# A Minibinder for a Flavobacterial Aspartyl Protease, Mutation by Mutation

## The starting design and how it sits

The target is an aspartyl protease from Flavobacteriaceae, a member of a well-known enzyme class that cuts proteins with the help of aspartate side chains. The binder is a small protein of 78 residues. Every structure and every outcome below is computed, not measured in a laboratory, so each is best read as a prediction.

Target sequence: MSDKEIEIRLDLKIDEHGFFYTNMDISKNDLSKTAYNCKVIIDTGASTSLIKPHLAENINIIRYGETNISNPLSLERERTNAYEVNLSNDLIMIPKLKCIEMKDLLYPADFLIGINVIKHYDFHWDSLNKNAYMVFRNKNHDV

Starting binder sequence: SEVEIIDDGSLTKKQRKKVEKYFLFNLRKLKRRKGLDPKDLEKVIYTKNDDGNPVVEYVIKGEKFRLTFFFLNKDDEN

Here is the predicted structure of the unmutated complex.
Amino acid sequence: MSDKEIEIRLDLKIDEHGFFYTNMDISKNDLSKTAYNCKVIIDTGASTSLIKPHLAENINIIRYGETNISNPLSLERERTNAYEVNLSNDLIMIPKLKCIEMKDLLYPADFLIGINVIKHYDFHWDSLNKNAYMVFRNKNHDV
Amino acid sequence: SEVEIIDDGSLTKKQRKKVEKYFLFNLRKLKRRKGLDPKDLEKVIYTKNDDGNPVVEYVIKGEKFRLTFFFLNKDDEN
């Protein structure tokens, strides 16, 4: 068995609420300000990535636009702020990641990674050993 | 002392500039988190992995490190 995917692996922990998470730094695009060691949840149920409004204010991220979202509990479309951030840890960097304002402030996290990132990774969960991680999806093996 | 820099030519000029900027930024964070001084940098290799992601491999005080970049926007991939 090859272990070639180890170098692009993002190890995940499970918090007391059952969320898969990791800690990452979140920076402005120009790298002038960084929020260090932020809690980042992995959520396959989210179509896009989300940032806590308070975090966006604290690092003074420049809002680059607004987008409309559908609220499943309402017939109204909502306008929300859209941002672009850099996520990093010691092993990986995801520059210029698009995200929108997190509306549900009860999430115990600073940032939420959604499908726009997860679709590039293979998610692994071994419930017996409580071992979770994401690996960048390899191209098809030709032999 | 001087740092050995190896660039295998696999990155575009645009990627190489962005990767270097982000690598230097990440290097300063290592000093904060692990006490590894950028002055002790010995070697830097700019390359790509088998999946086409830009990678910086580097050595500080004999210890090897690796930083992998995921440019998810198509404009940044070229």

Two parts of the binder do most of the work. Helix 1 lies across the target's L31 loop and reaches toward Y36, D25 and D90. Its Y22 packs against L31, N86, M93 and P95, and F25 against L31 and T34. K29 and R33 both form salt bridges with D25, R33 also pairs with D90, and K34 pairs with D90 too.

The second part is strand 4, which runs beside the target strand containing I92, M93 and I94. T68 and F70 make backbone hydrogen bonds there, while the side chains of L67, F69 and F70 cover greasy target residues. Just beyond the strand, F71 packs on P95, L72 reaches I94, V117 and H120, and D76 forms a salt bridge with K96.

This design is the first baseline. Each mutation below is made on the best design so far.

## F25L and F71V

What happens when two phenylalanines shrink, F25 on helix 1 to leucine and F71 in the loop after strand 4 to valine? The pair is predicted to impair binding badly, and the baseline stays as it is. L25 still packs on the target's L31 but loses T34, and V71 no longer holds P95. The binder's R32 also loses its hydrogen bond to Y36, and D76 its salt bridge with K96. Smaller side chains probably cover less of this greasy surface, though the pair cannot show which mutation costs more.

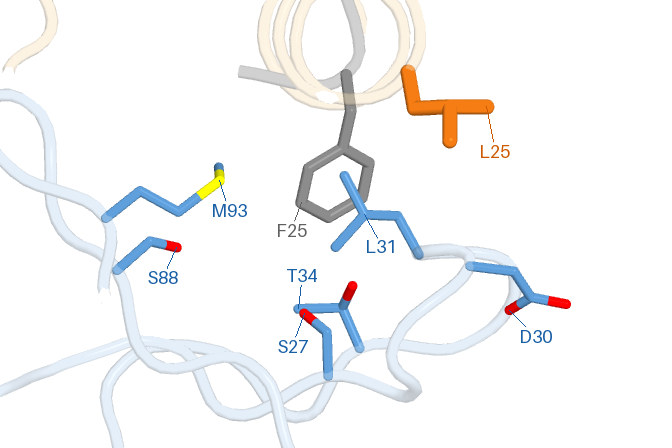
Close-up of F25L beside target residues S27, D30, L31, T34, S88 and M93, with the old side chain in gray, the new one in orange and the target's residues in blue. Here and below, any dashes link polar atoms that lie close in one sampled model; the discussion ignores those that don't recur across predictions.

## N53L and L67R

Can the strands take a swap in character, with N53 on strand 3 becoming greasy leucine and L67 on strand 4 becoming charged arginine? The model predicts a large loss, so the baseline is unchanged. L67 had packed on the target's L91 and I92. R67 instead hydrogen-bonds to the backbone of N89 and packs on D90, while L53 finds I6. The whole binder shifts, and K34 loses its salt bridge with D90. The new contacts evidently do not make up for the old ones, perhaps because a charged side chain replaces a greasy one beside L91 and I92. The role of N53L remains open.

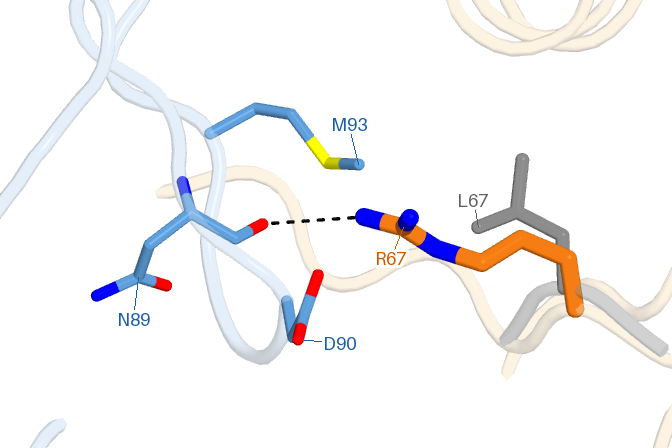
Close-up of L67R, with the old binder laid onto the new pose, beside target residues N89, D90 and M93.

## K29I

K29 sits on helix 1, facing the target. What if its charged side chain becomes isoleucine? This single mutation is predicted to improve binding, and it becomes part of the new baseline. That may surprise, because K29 gives up a salt bridge with D25 and a hydrogen bond to S88. I29 keeps only the packing on Y36, and R32 loses its hydrogen bond to the same tyrosine. One likely reason is that a greasy side chain suits the face of Y36, while the binder's R33 still pairs with D25.

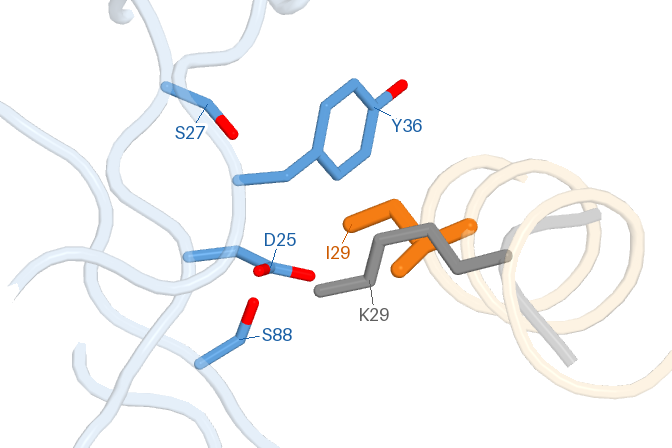
Close-up of K29I beside target residues D25, S27, Y36 and S88.

## Y22N and I29F

Next, two helix 1 positions change together: Y22 becomes asparagine, and the new I29 becomes phenylalanine. Does the helix still hold? Predicted binding falls sharply, and the baseline keeps Y22 and I29. Y22 had packed on L31, M93 and P95, whereas N22 keeps only M93. F29 still packs on Y36 and adds T34, so its contacts show no obvious fault. The likelier weak point is a small polar side chain at 22, in a mostly greasy patch, but the pair does not prove it.

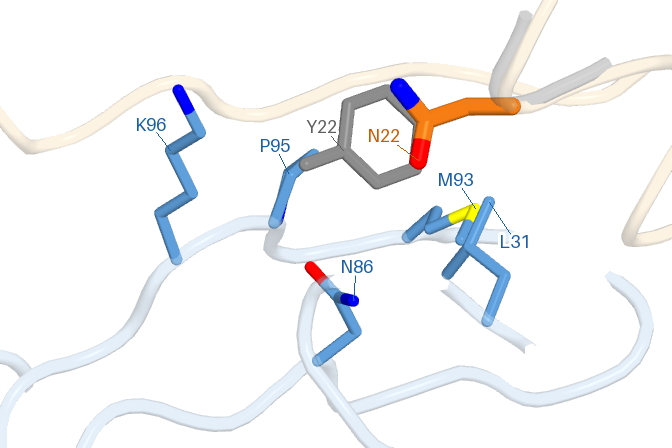
Close-up of Y22N beside target residues L31, N86, M93, P95 and K96.

## Y22G and F70M

What if position 22 loses its side chain altogether, as glycine, while F70 on strand 4 becomes flexible methionine? The two together bring no clear predicted change, and the baseline stays. G22 makes only marginal contact with L31 and M93. M70 still packs on I92, keeps the backbone hydrogen bonds with M93 and touches Y121, but gives up I8 and F136. Nearby, K21 trades its packing on L31 for packing on D30 and a hydrogen bond to that residue's backbone. This new contact may offset part of what Y22 gave, though the pair hides the separate effects.

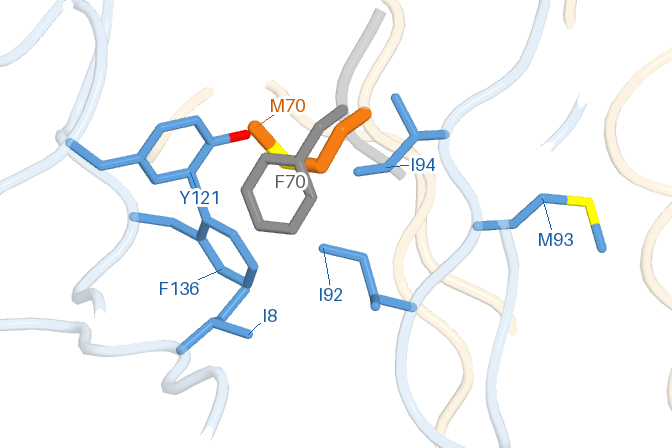
Close-up of F70M beside target residues I8, I92, M93, I94, Y121 and F136.

## Y22T and L30N

Suppose Y22 becomes threonine, and L30, also on helix 1 but at the edge of the interface, becomes asparagine. How does the design fare? It suffers a large predicted loss, and the baseline carries on unchanged. T22 keeps M93 but drops L31 and P95. Position 30 has only slight contact with D90 before and after. F25 picks up T34, while the binder's K18 now lies near the target's K96, where two positive charges should repel. A small, partly polar side chain again seems a poor filler at 22, but L30N could also contribute.

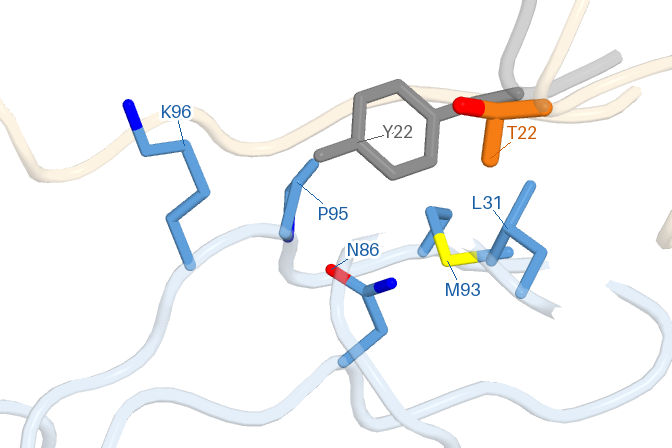
Close-up of Y22T beside target residues L31, N86, M93, P95 and K96.

## Y22E and K34W

Could a negative charge work at position 22, if K34, further along helix 1, also becomes tryptophan? The prediction is a severe loss of binding, and neither mutation is carried forward. Y22 had packed on L31, M93 and P95, and K34 had packed on D90 and formed a salt bridge with it. For the new side chains, the model settles on no reliable placement, so their contacts cannot be described. Still, the swap puts a charge where a mostly greasy surface waits and takes away the positive partner of D90. Either change could plausibly hurt.

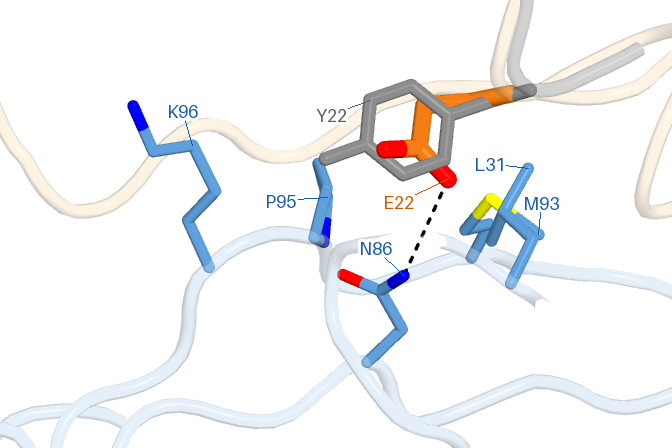
Close-up of Y22E beside target residues L31, N86, M93, P95 and K96.

## Y22W and R32I

If small and charged residues struggle at 22, does a larger aromatic do better? Here Y22 becomes tryptophan, and R32, toward the end of helix 1, becomes isoleucine. Together they are predicted to impair binding, and the baseline holds. On paper the contacts look healthy: W22 packs on L31, M93 and P95 and adds N86, and I32 still packs on Y36. The contacts therefore do not explain the loss, and the pairing leaves open which mutation is responsible.

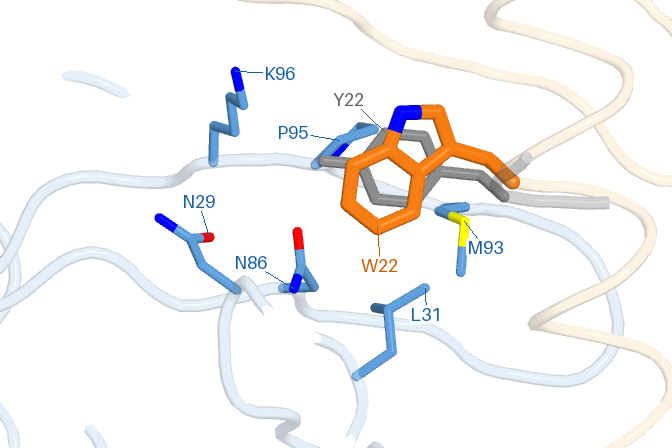
Close-up of Y22W beside target residues N29, L31, N86, M93, P95 and K96.

## N26T and L67E

How does the interface respond when N26 on helix 1 becomes threonine and L67 on strand 4 becomes glutamate? Predicted binding gets worse, so the baseline remains. N26 had only light contact with N89 and M93, and T26 keeps just the latter. L67 had packed on L91, I92 and M93, but E67 holds only I92. A negative charge is an unlikely match for those greasy neighbors, which may explain the loss, although N26T is not ruled out.

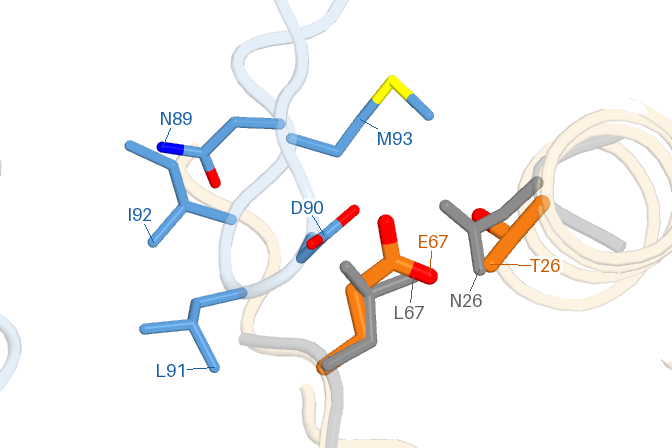
Close-up of L67E and N26T beside target residues N89, D90, L91, I92 and M93.

## F25H and R32H

Can histidine, a ring that is also polar, serve at two places on helix 1, replacing both F25 and R32? The answer is a predicted gain, and both mutations join the baseline. F25 had packed on S27, L31 and M93. H25 keeps S27 and L31 and adds a hydrogen bond to S27, at the price of M93. H32 packs on Y36 just as R32 did, and I29 now also touches D25. The new hydrogen bond is a reasonable source of the gain, but the two histidines arrive together and cannot be credited separately.

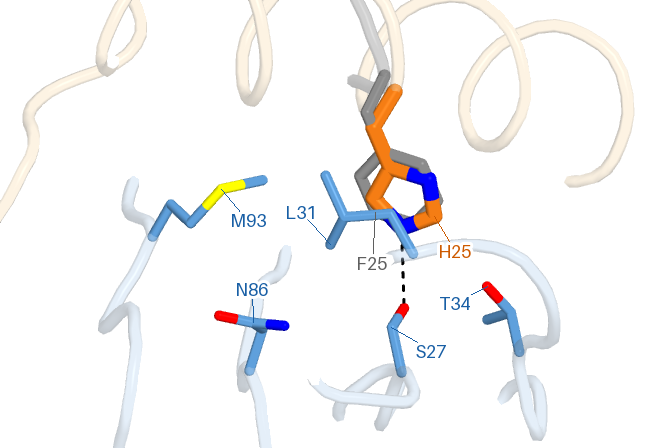
Close-up of F25H beside target residues S27, L31, T34, N86 and M93.

## F70L and F71S

What if F70 on strand 4 becomes leucine while F71, in the loop just after, becomes serine? This pair carries a predicted loss, and the baseline does not move. L70 looks comfortable: it packs on I92, I94, Y121 and F136 and keeps the backbone hydrogen bonds with M93. S71 swaps packing on P95 for a hydrogen bond to that residue's backbone. The binder shifts, and L72 moves onto P95, leaving I94 and V117. Losing the greasy bulk of F71 may be part of the problem, but the pair alone cannot settle it.

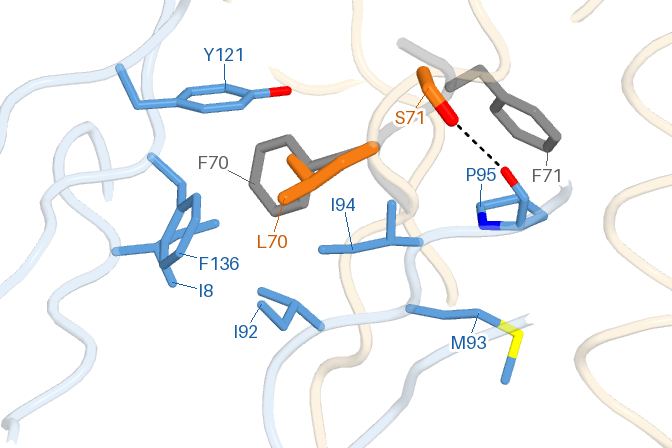
Close-up of F70L and F71S beside target residues I8, I92, M93, I94, P95, Y121 and F136.

## N53K and K74Y

Do mutations at the rim matter? N53 on strand 3 becomes lysine, and K74, in the loop beyond strand 4, becomes tyrosine. Predicted binding is about the same, and the baseline stays put. N53 had only slight contact with N138, and K74 had packed on D142; neither replacement makes a steady contact. The binder's D50 also moves away from the target's E5, easing a meeting of like charges. With so little at stake in either position, a flat result is unsurprising.

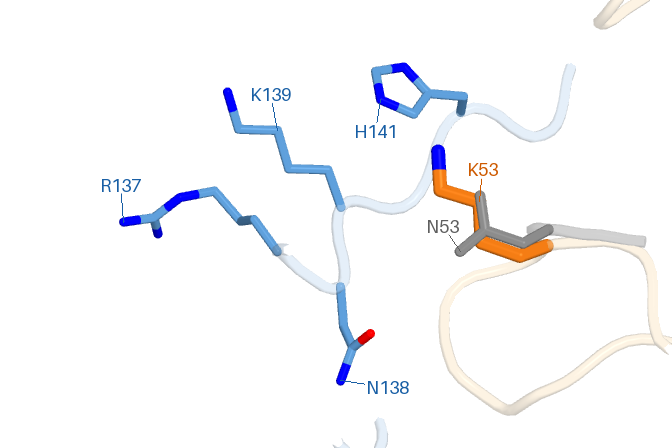
Close-up of N53K beside target residues R137, N138, K139 and H141.

## K64R

K64 lies on strand 4 but away from the target. Does exchanging one positive side chain for another make a difference? No clear change is predicted, and the baseline is kept. Neither K64 nor R64 has a steady target contact. D50 again drifts from E5 without visible benefit. The charge is the same and the target is out of reach, which fits the neutral result.

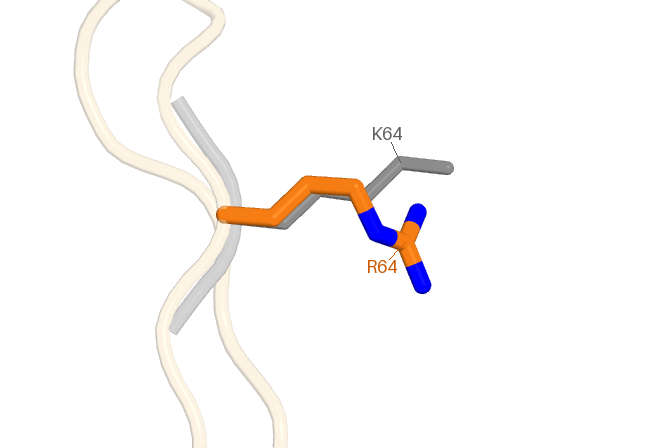
Close-up of K64R, with no target residue close enough to be drawn.

## N26Q and R33K

Two more helix 1 positions change: N26 becomes the longer glutamine, and R33 becomes lysine. Is that helpful? The design is predicted to improve, and both mutations enter the baseline. N26 had barely met the target, whereas Q26 hydrogen-bonds to the backbone of N89 and packs on M93. R33 had salt bridges with both D25 and D90. K33 keeps the one with D25, packs on Y36 and hydrogen-bonds to N37, while the binder's K34 still serves D90. Glutamine's extra length probably helps it reach N89, but the gain belongs to the pair.

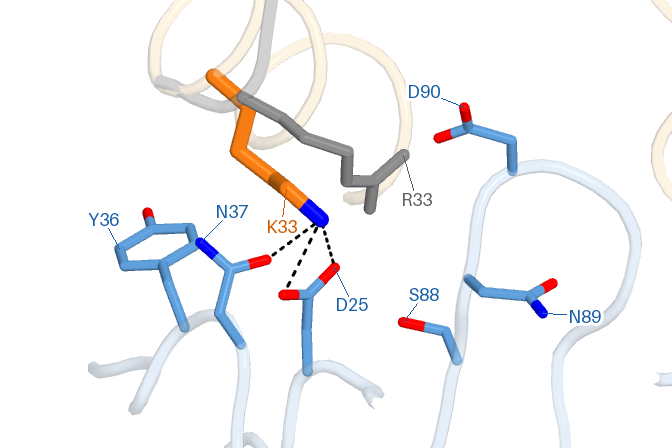
Close-up of R33K beside target residues D25, Y36, N37, S88, N89 and D90.

## K21R

Does arginine improve on lysine at K21, near the middle of helix 1? The model sees no clear difference, so the baseline remains. K21 packs on L31; R21 does too, and adds a hydrogen bond to the backbone of D30. Meanwhile the binder's D51 comes close to E5, and these two negative charges should repel. That may cancel the small benefit.

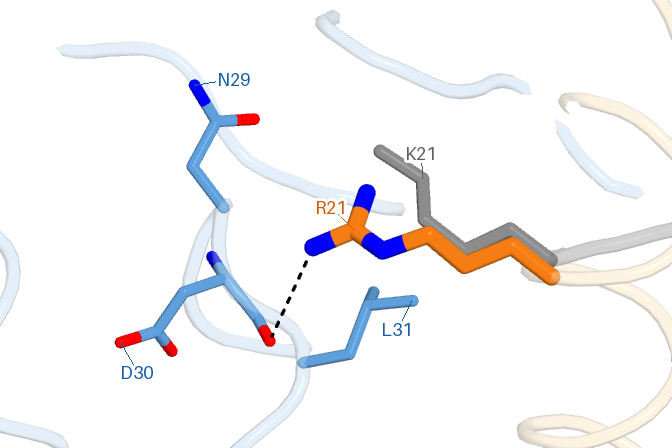
Close-up of K21R beside target residues N29, D30 and L31.

## F70L

Here F70 on strand 4 becomes leucine with nothing else altered. Is the aromatic ring needed? Apparently not: predicted binding is about the same, and the baseline keeps F70. L70 packs on I92, Y121 and F136 as F70 did, adds I94 and retains the backbone hydrogen bonds with M93. Either greasy side chain seems to fill the space. This also hints that F71S, or its combination with F70L, lies behind the earlier loss, though the baseline has changed since then.

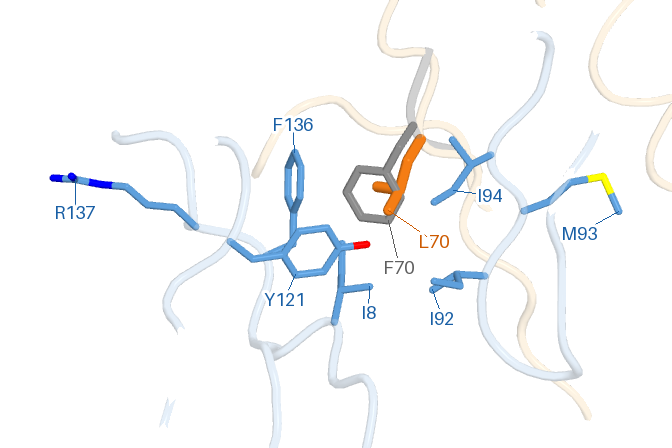
Close-up of F70L beside target residues I8, I92, M93, I94, Y121, F136 and R137.

## The best design: F25H, N26Q, K29I, R32H and R33K

The best design is the baseline that carries these five helix 1 mutations. It is predicted to bind far better than the starting design, and its modelled interface is confident.

Best binder sequence: SEVEIIDDGSLTKKQRKKVEKYFLHQLRILKHKKGLDPKDLEKVIYTKNDDGNPVVEYVIKGEKFRLTFFFLNKDDEN

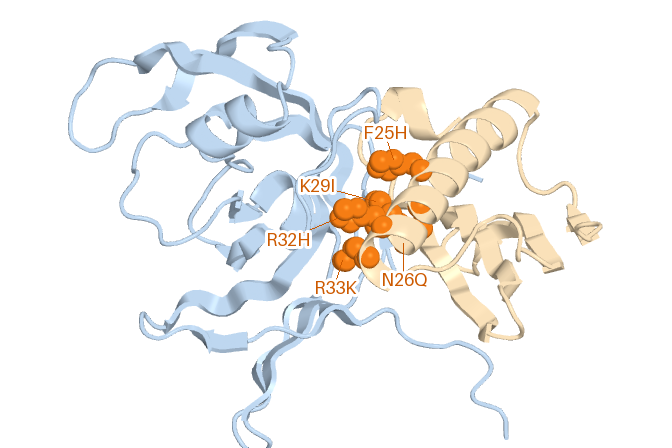
The whole final complex, with the target in pale blue, the binder in pale orange and the side chains that differ from the start as orange spheres.

## What this target wants from a binder

The predictions favor a helix that mixes greasy, polar and charged side chains in the right places. Position 29 does well with isoleucine against Y36. Position 25 does well with histidine, which meets S27 and L31, and position 26 with glutamine, which reaches N89. Histidine at 32 packs on Y36. Positive charge belongs at 33, facing D25, and at 34, facing D90. Of these, only K29I is tested alone; the other gains come from pairs.

Position 22 favors tyrosine over everything tried. Asparagine, threonine and glutamate all appear in designs with large predicted losses, and tryptophan in one with a plain loss. Glycine passes without clear change, so the need for tyrosine is not absolute, and every one of these tests includes a second mutation.

Along strand 4, the predictions favor keeping a greasy residue at 67, since both charged replacements come in losing pairs. Position 70 needs greasy bulk but not necessarily a ring. At 71, phenylalanine is the safer choice, because valine and serine both sit in losing pairs. The strand's backbone hydrogen bonds with L91 and M93 are worth preserving.

What should be avoided is charge against the greasy L91 and I92, small polar side chains at 22, and like charges near E5 or K96. Nor is a longer list of contacts a guarantee: K29I loses several and is still predicted to improve binding.